Researcher: The target is a SurA N-terminal domain-containing protein from an Actinomycetota bacterium, and the binder is a helical minibinder.

Target: MKRWIPLVAAAGLALAACGPTLSGSAAVVGEQRLTDSELAETTTQLTEQLGIPESAQVSQAVLSRWIVAELVDEMASRKGVAVTKGDVDAAVAQEVERAGGQEALEQGALQAGVLPDAIPEVVRTTLLVEALSKGTITGDDPTGQTGLLTQIQQLSDEISPQVSPRFGTWDPAQLSVGALPDDLSTPAGAEEALVGLPPQQ

Starting binder: SSPELKRLLREFKELMKFVQENIDDMTIEELQEYMRKLLKLRRKIIEEAAKDDEEDADEVAEALIMFQIVYQRYILTIAQRQ

Predicted complex (target, then binder):
Amino acid sequence: MKRWIPLVAAAGLALAACGPTLSGSAAVVGEQRLTDSELAETTTQLTEQLGIPESAQVSQAVLSRWIVAELVDEMASRKGVAVTKGDVDAAVAQEVERAGGQEALEQGALQAGVLPDAIPEVVRTTLLVEALSKGTITGDDPTGQTGLLTQIQQLSDEISPQVSPRFGTWDPAQLSVGALPDDLSTPAGAEEALVGLPPQQ
Amino acid sequence: SSPELKRLLREFKELMKFVQENIDDMTIEELQEYMRKLLKLRRKIIEEAAKDDEEDADEVAEALIMFQIVYQRYILTIAQRQ
Repeated sequence: MKRWIPLVAAAGLALAACGPTLSGSAAVVGEQRLTDSELAETTTQLTEQLGIPESAQVSQAVLSRWIVAELVDEMASRKGVAVTKGDVDAAVAQEVERAGGQEALEQGALQAGVLPDAIPEVVRTTLLVEALSKGTITGDDPTGQTGLLTQIQQLSDEISPQVSPRFGTWDPAQLSVGALPDDLSTPAGAEEALVGLPPQQ
Repeated sequence: SSPELKRLLREFKELMKFVQENIDDMTIEELQEYMRKLLKLRRKIIEEAAKDDEEDADEVAEALIMFQIVYQRYILTIAQRQ
């Protein structure tokens, strides 16, 4: 019995997996890392350009978007779904025209938490989600009966995105980084924490 | 797959679109009230999606991803107005 289940190997794997993975990282998705410095640079640029204070909510929102983008990228890679640079450039050009110019697009993106130099990557993720949705509908994959939400959640269960505890926890049901632990005893309480300040009287 | 889920998804997407189009004209109080409705709809959508099969799972995934954009714009807008 004991020679069939070596305890030393299990203990060794746990120690190696936990220690180095999160050092200096705000989040990890598979082999991709968002460093503490990259998150801070993004949140500082956003908040400085918008003239607002930094907050945990801004950090959580940036992390949530980043984790979903990495999951979408990995799923697209596994399925052989790609969008070209030409597709992205054309979609960005359409957004520029819809916004009324490059400056208007950049200002609107900033208000939505997207730095100007990140616009192409956000557009790319949107195109990948659209392409992945069409792939699941067409059903050429033997697993094509499983919808996109279930596939993203299964991938999340496999990859186990890691978030530094100071930001909260990744919730694959909501596709978001959750609120900090001690504030989340009920669904209504969790939702009110996400709303933030109480209504002004 | 359920009629309730389809109704919730329609409501959720319509409200997200309405907020996105009108956010600059909303008071803080109005915006907070709409966000409470969006968060409640999201919870109900997740609960309904867990009950049934895959028919609407693509639409649920797309809606949850879109909500990240709407929520991020919400928190930045609230912060700017305070």

Where is the site?

Modeller: The binder's third helix lies across target helices and loops, from L50 to L149, while its second runs past Q174. All structures and binding outcomes here are computed, not measured.

Researcher: The first trial substitutes A61F, E62K and L76M in the binder. What happens?

Modeller: Initially, A61 touches target L148 and L149, E62 hydrogen-bonds to S133, and L76 meets L50. The variant is expected to be a stronger binder and becomes the parent sequence. The pose shifts, and F61 adds target V72, V129, I152 and L175. K62 forms a salt bridge with target E130, and M76 reaches further, to V58, Q111 and G113. Hydrophobic burial and charge pairing may both help.

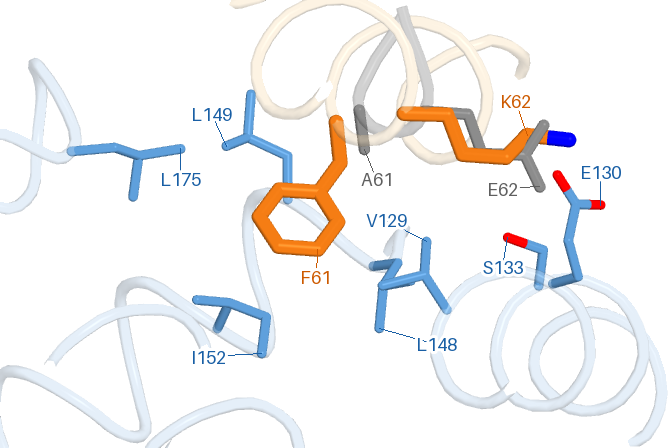
A61F and E62K near target V129, E130 and L148, with old side chains gray, new ones orange and target residues blue. Here and below, any dashes link polar atoms that lie close in one sampled model; the text follows the consensus of the predictions, so the two can differ.

Researcher: What about K37Y with I69F?

Modeller: K37 has no lasting contact, and I69 grazes target A112. A stronger binder is expected, so both carry forward. Y37 meets target L194, and F69 lies against target R65, V114 and V122. Added packing may contribute, though neither substitution is isolated.

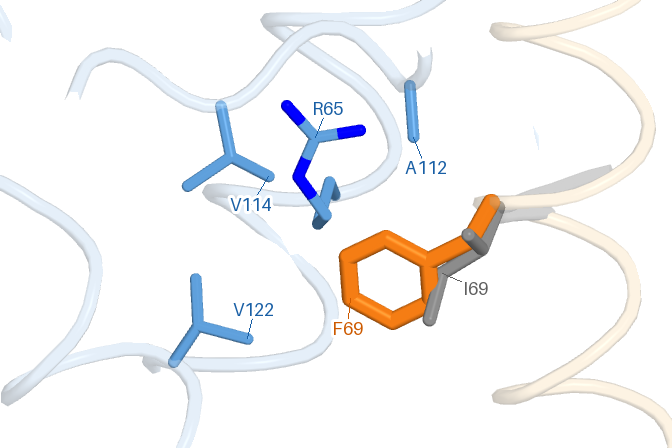
I69F beside target R65, A112, V114 and V122.

Researcher: And D58N, Q72F and M76N?

Modeller: D58 contacts target S133 and the L148 backbone. Q72 touches target A61, A112 and G113 and hydrogen-bonds to R65, while M76 meets L46, L50, V58 and Q111. This is expected to be a stronger binder and becomes the parent sequence. N58 adds hydrogen bonds to target T136 and the S133 backbone. F72 trades the R65 bond for packing on target L50 and V58, and N76 hydrogen-bonds to Q111. The ring plausibly covers the nonpolar patch while the amides satisfy polar partners.

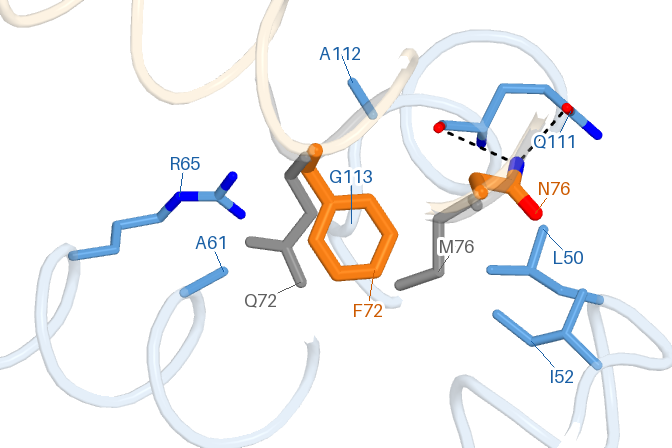
Q72F and M76N near target L50, A61 and Q111.

Researcher: How do L15E, Y37L and Q68K fare?

Modeller: L15 and, in this parent sequence, Y37 lack steady contacts; Q68 rests against target R65. The variant is expected to be a much weaker binder and is dropped. No reliable complex emerges. Lysine may repel target R65, or glutamate at 15 may disturb the binder's fold.

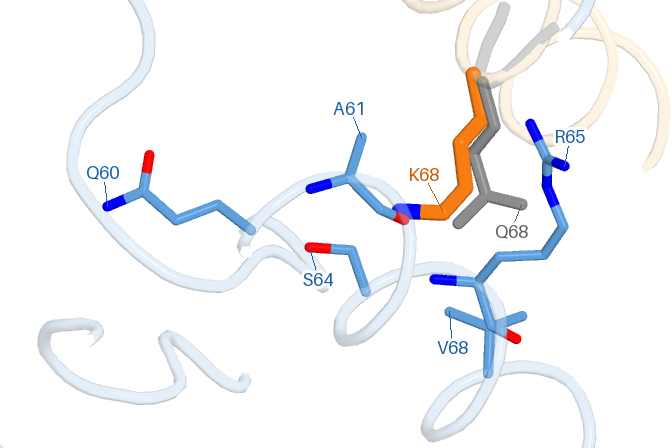
Q68K laid onto the earlier pose, near target S64, R65 and V68.

Researcher: What of Y37E, E54D and F69L?

Modeller: Y37 is free of the target, E54 touches target T146, and F69 meets R65, A112, V114 and V122. Expected binding is about the same, so the parent sequence stays. E37 finds no partner, D54 brushes target Q145 and G147, and L69 retains only A112. Neither aromatic ring seems essential here.

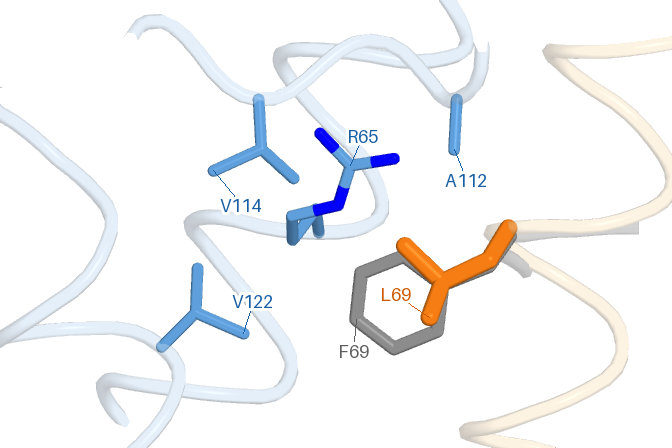
F69L beside target R65, A112, V114 and V122.

Researcher: And I45V with I78V?

Modeller: Neither isoleucine touches the target consistently. The prediction is essentially unchanged, and neither substitution is kept. The valines also make no steady contact, so losing a methyl group probably matters little.

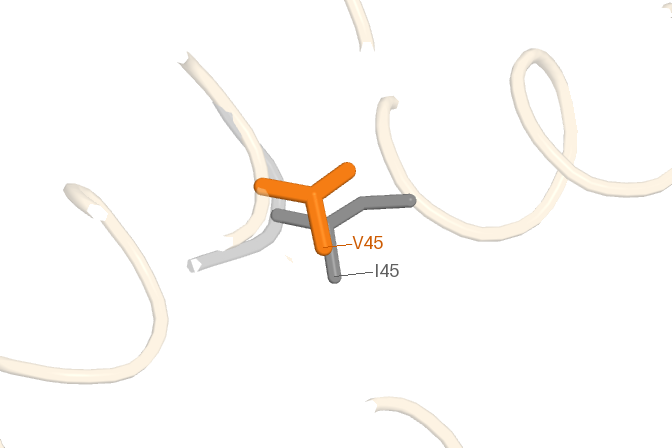
I45V, with no target residue close enough to draw.

Researcher: What comes of E54D, N58E and Q68R?

Modeller: E54 meets target T146, N58 hydrogen-bonds to S133, T136 and L148, and Q68 touches R65. A much weaker binder is expected, and the parent sequence stands. D54 touches target Q145 and T146, E58 loses the hydrogen bonds, and R68 makes only glancing contacts. E54D was tolerated earlier, so suspicion falls on the other two, especially another positive charge near target R65.

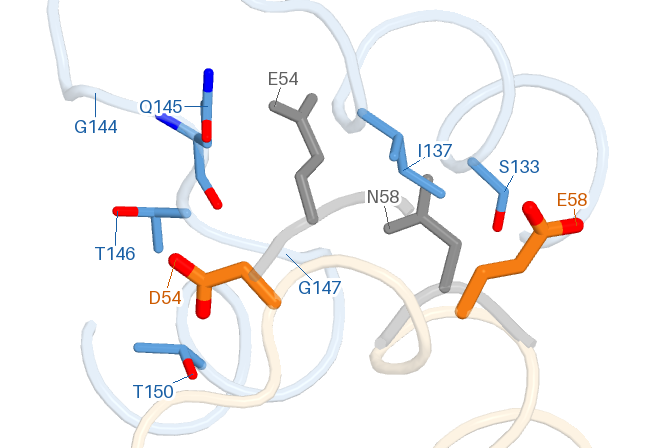
N58E and E54D near target S133, Q145 and T146.

Researcher: How about Y37E, F61P and F69L?

Modeller: Y37 has no steady partner, F61 fills the hydrophobic pocket around target L148, and F69 spans R65 to V122. The variant is expected to bind about as well, and is not adopted. E37 stays unengaged, P61 keeps only target L148, L149 and I152, and L69 only A112. Binder I65 gains target V68 and V129, perhaps compensating, but the contacts hardly explain tolerating proline in a helix.

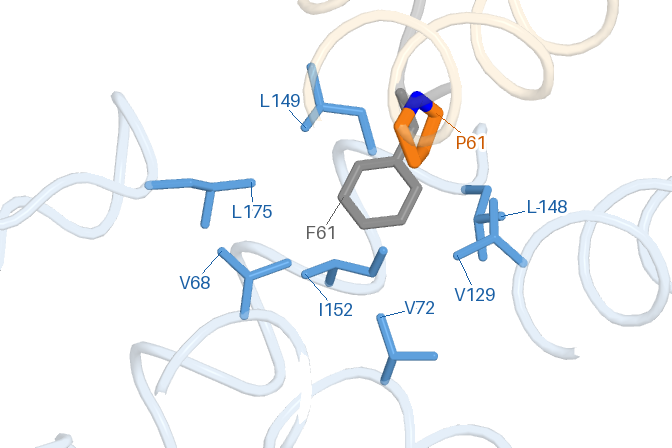
F61P among target V129, L148, L149 and I152.

Researcher: And D53Q, A57N and A79W?

Modeller: D53 skims target Q145, A57 touches G147, and A79 meets I52. Predicted binding holds level, leaving the parent sequence in place. Q53 reaches target T150, N57 hydrogen-bonds to the backbone from L148 to T150, and W79 adds P53. The new hydrogen bonds may merely replace ones to water.

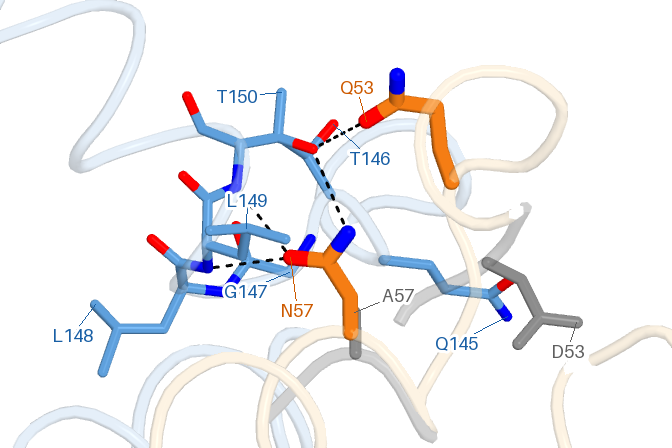
A57N and D53Q along target Q145 to T150.

Researcher: What do N58M, K62Q and I65W do?

Modeller: N58 bonds to target S133, T136 and L148, K62 pairs with E130, and I65 grazes V68. The variant is expected to be neither a stronger nor a weaker binder, and is set aside. M58 retains only target S133, Q62 gives up the salt bridge and touches V129, and W65 spreads over target R65, V68, T125, T126 and V129. Its packing may offset the lost polar bonds.

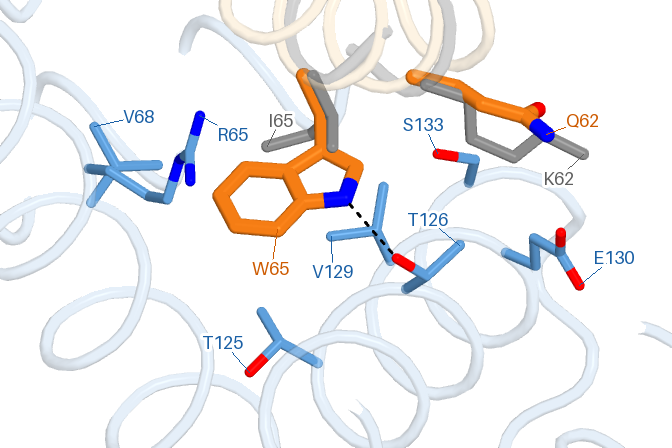
I65W and K62Q near target T126, V129 and E130.

Researcher: What about L39Y, F61R and R73N?

Modeller: L39 rests on target L180 and P181, F61 occupies the pocket, and R73 touches Q111. This is expected to be a far weaker binder and is discarded. The complex has no dependable pose. Burying arginine's charge among hydrophobic residues is a likely cause, though not an isolated one.

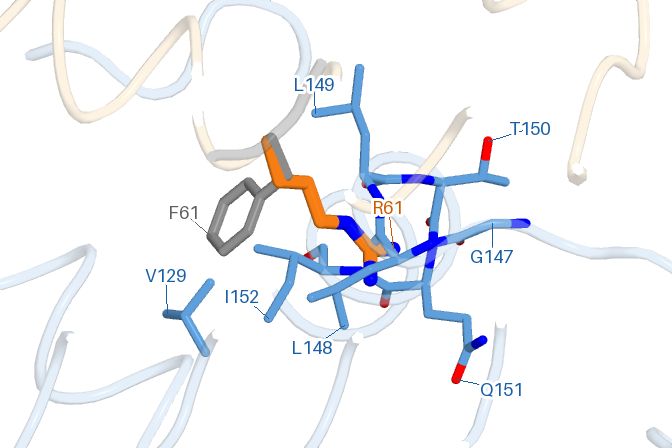
F61R laid onto the earlier pose, near target V129, L148 and I152.

Researcher: And I46V, F72T and A79K?

Modeller: I46 touches target Q174, F72 covers L50, V58, A61, A112 and G113, and A79 meets I52. Expect a much weaker binder, so none is kept. The pose moves, T72 holds only target V58, and V46 and K79 make just faint contacts. Threonine is probably too small for that patch, although the other substitutions may contribute.

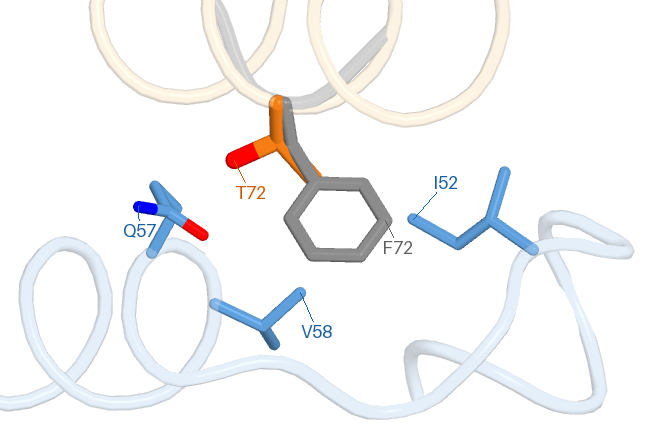
F72T near target I52, Q57 and V58, with the old binder laid onto the new pose.

Researcher: How does Q20E with D53T fare?

Modeller: Q20 makes no regular contact, and D53 brushes target Q145. A comparable binder is expected, and the parent sequence remains. E20 and T53 behave like their predecessors, suggesting both positions are peripheral.

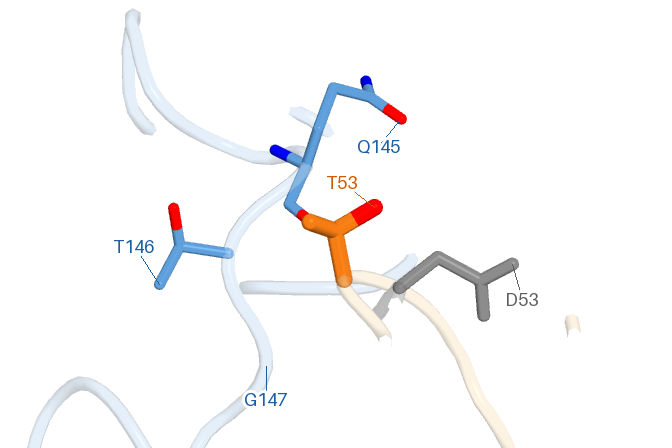
D53T beside target Q145, T146 and G147.

Researcher: What of A57Q, N58P and F61W?

Modeller: A57 touches target G147, N58 bonds to S133, T136 and L148, and F61 sits in the pocket. The result is expected to be a much weaker binder and is not retained. Q57 bonds to the target's L148 and L149 backbone, but P58 loses the hydrogen bonds and W61 loses target V68 and V72. Proline may distort the helix here, or tryptophan may fit poorly.

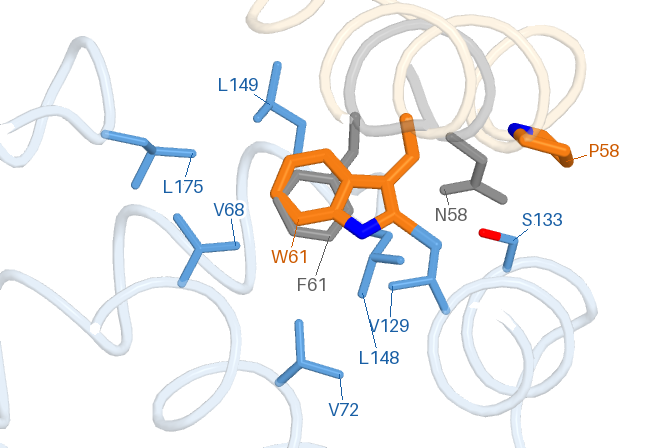
F61W and N58P near target V129, S133 and L148.

Researcher: And Y37F, L39I and Q80S?

Modeller: Y37 lacks a steady partner, L39 meets target L180 and P181, and Q80 touches I52 and bonds to the L50 backbone. Expected binding is little changed, so the parent sequence stays. F37 grazes target L184 and V195, I39 keeps both contacts, and S80 loses its hydrogen bond, which seems dispensable.

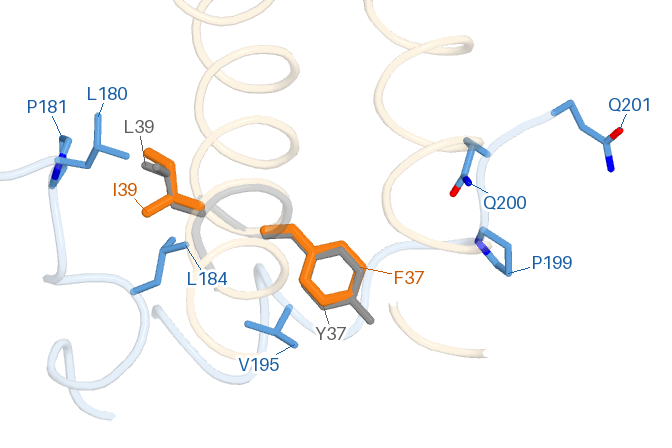
Y37F and L39I near target L180, P181, L184 and V195.

Researcher: Which design is best overall?

Modeller: The third trial's, carrying K37Y, D58N, A61F, E62K, I69F, Q72F and L76N. It is expected to be a much stronger binder than the start, with a confidently modelled interface.

Final binder: SSPELKRLLREFKELMKFVQENIDDMTIEELQEYMRYLLKLRRKIIEEAAKDDEEDANEVFKALIMFQFVYFRYINTIAQRQ

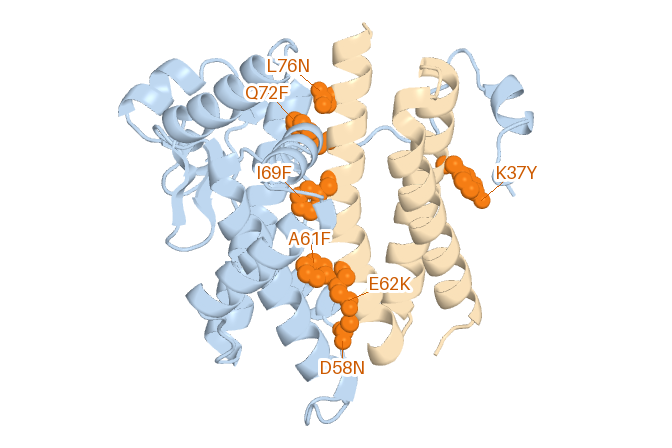
The final complex, target pale blue and binder pale orange, with side chains that differ from the start as orange spheres.

Researcher: What does this target want from a binder?

Modeller: The predictions favor nonpolar packing along the third helix, with phenylalanine at binder 72 over target L50 and V58, and an uncharged residue at 61, phenylalanine in the best design, against target L148, L149 and I152. Binder 69 accepts phenylalanine or leucine, and 39 suits leucine or isoleucine against target L180 and P181.

Around these, binder N58, K62 and N76 suit target S133, E130 and Q111 respectively, though the first two can be replaced alongside I65W. Binder positions 20, 37, 45, 53 and 78 appear tolerant. Judging from combined substitutions only, the predictions disfavor positive charge at 61 or 68, threonine at 72, and glutamate or proline at 58.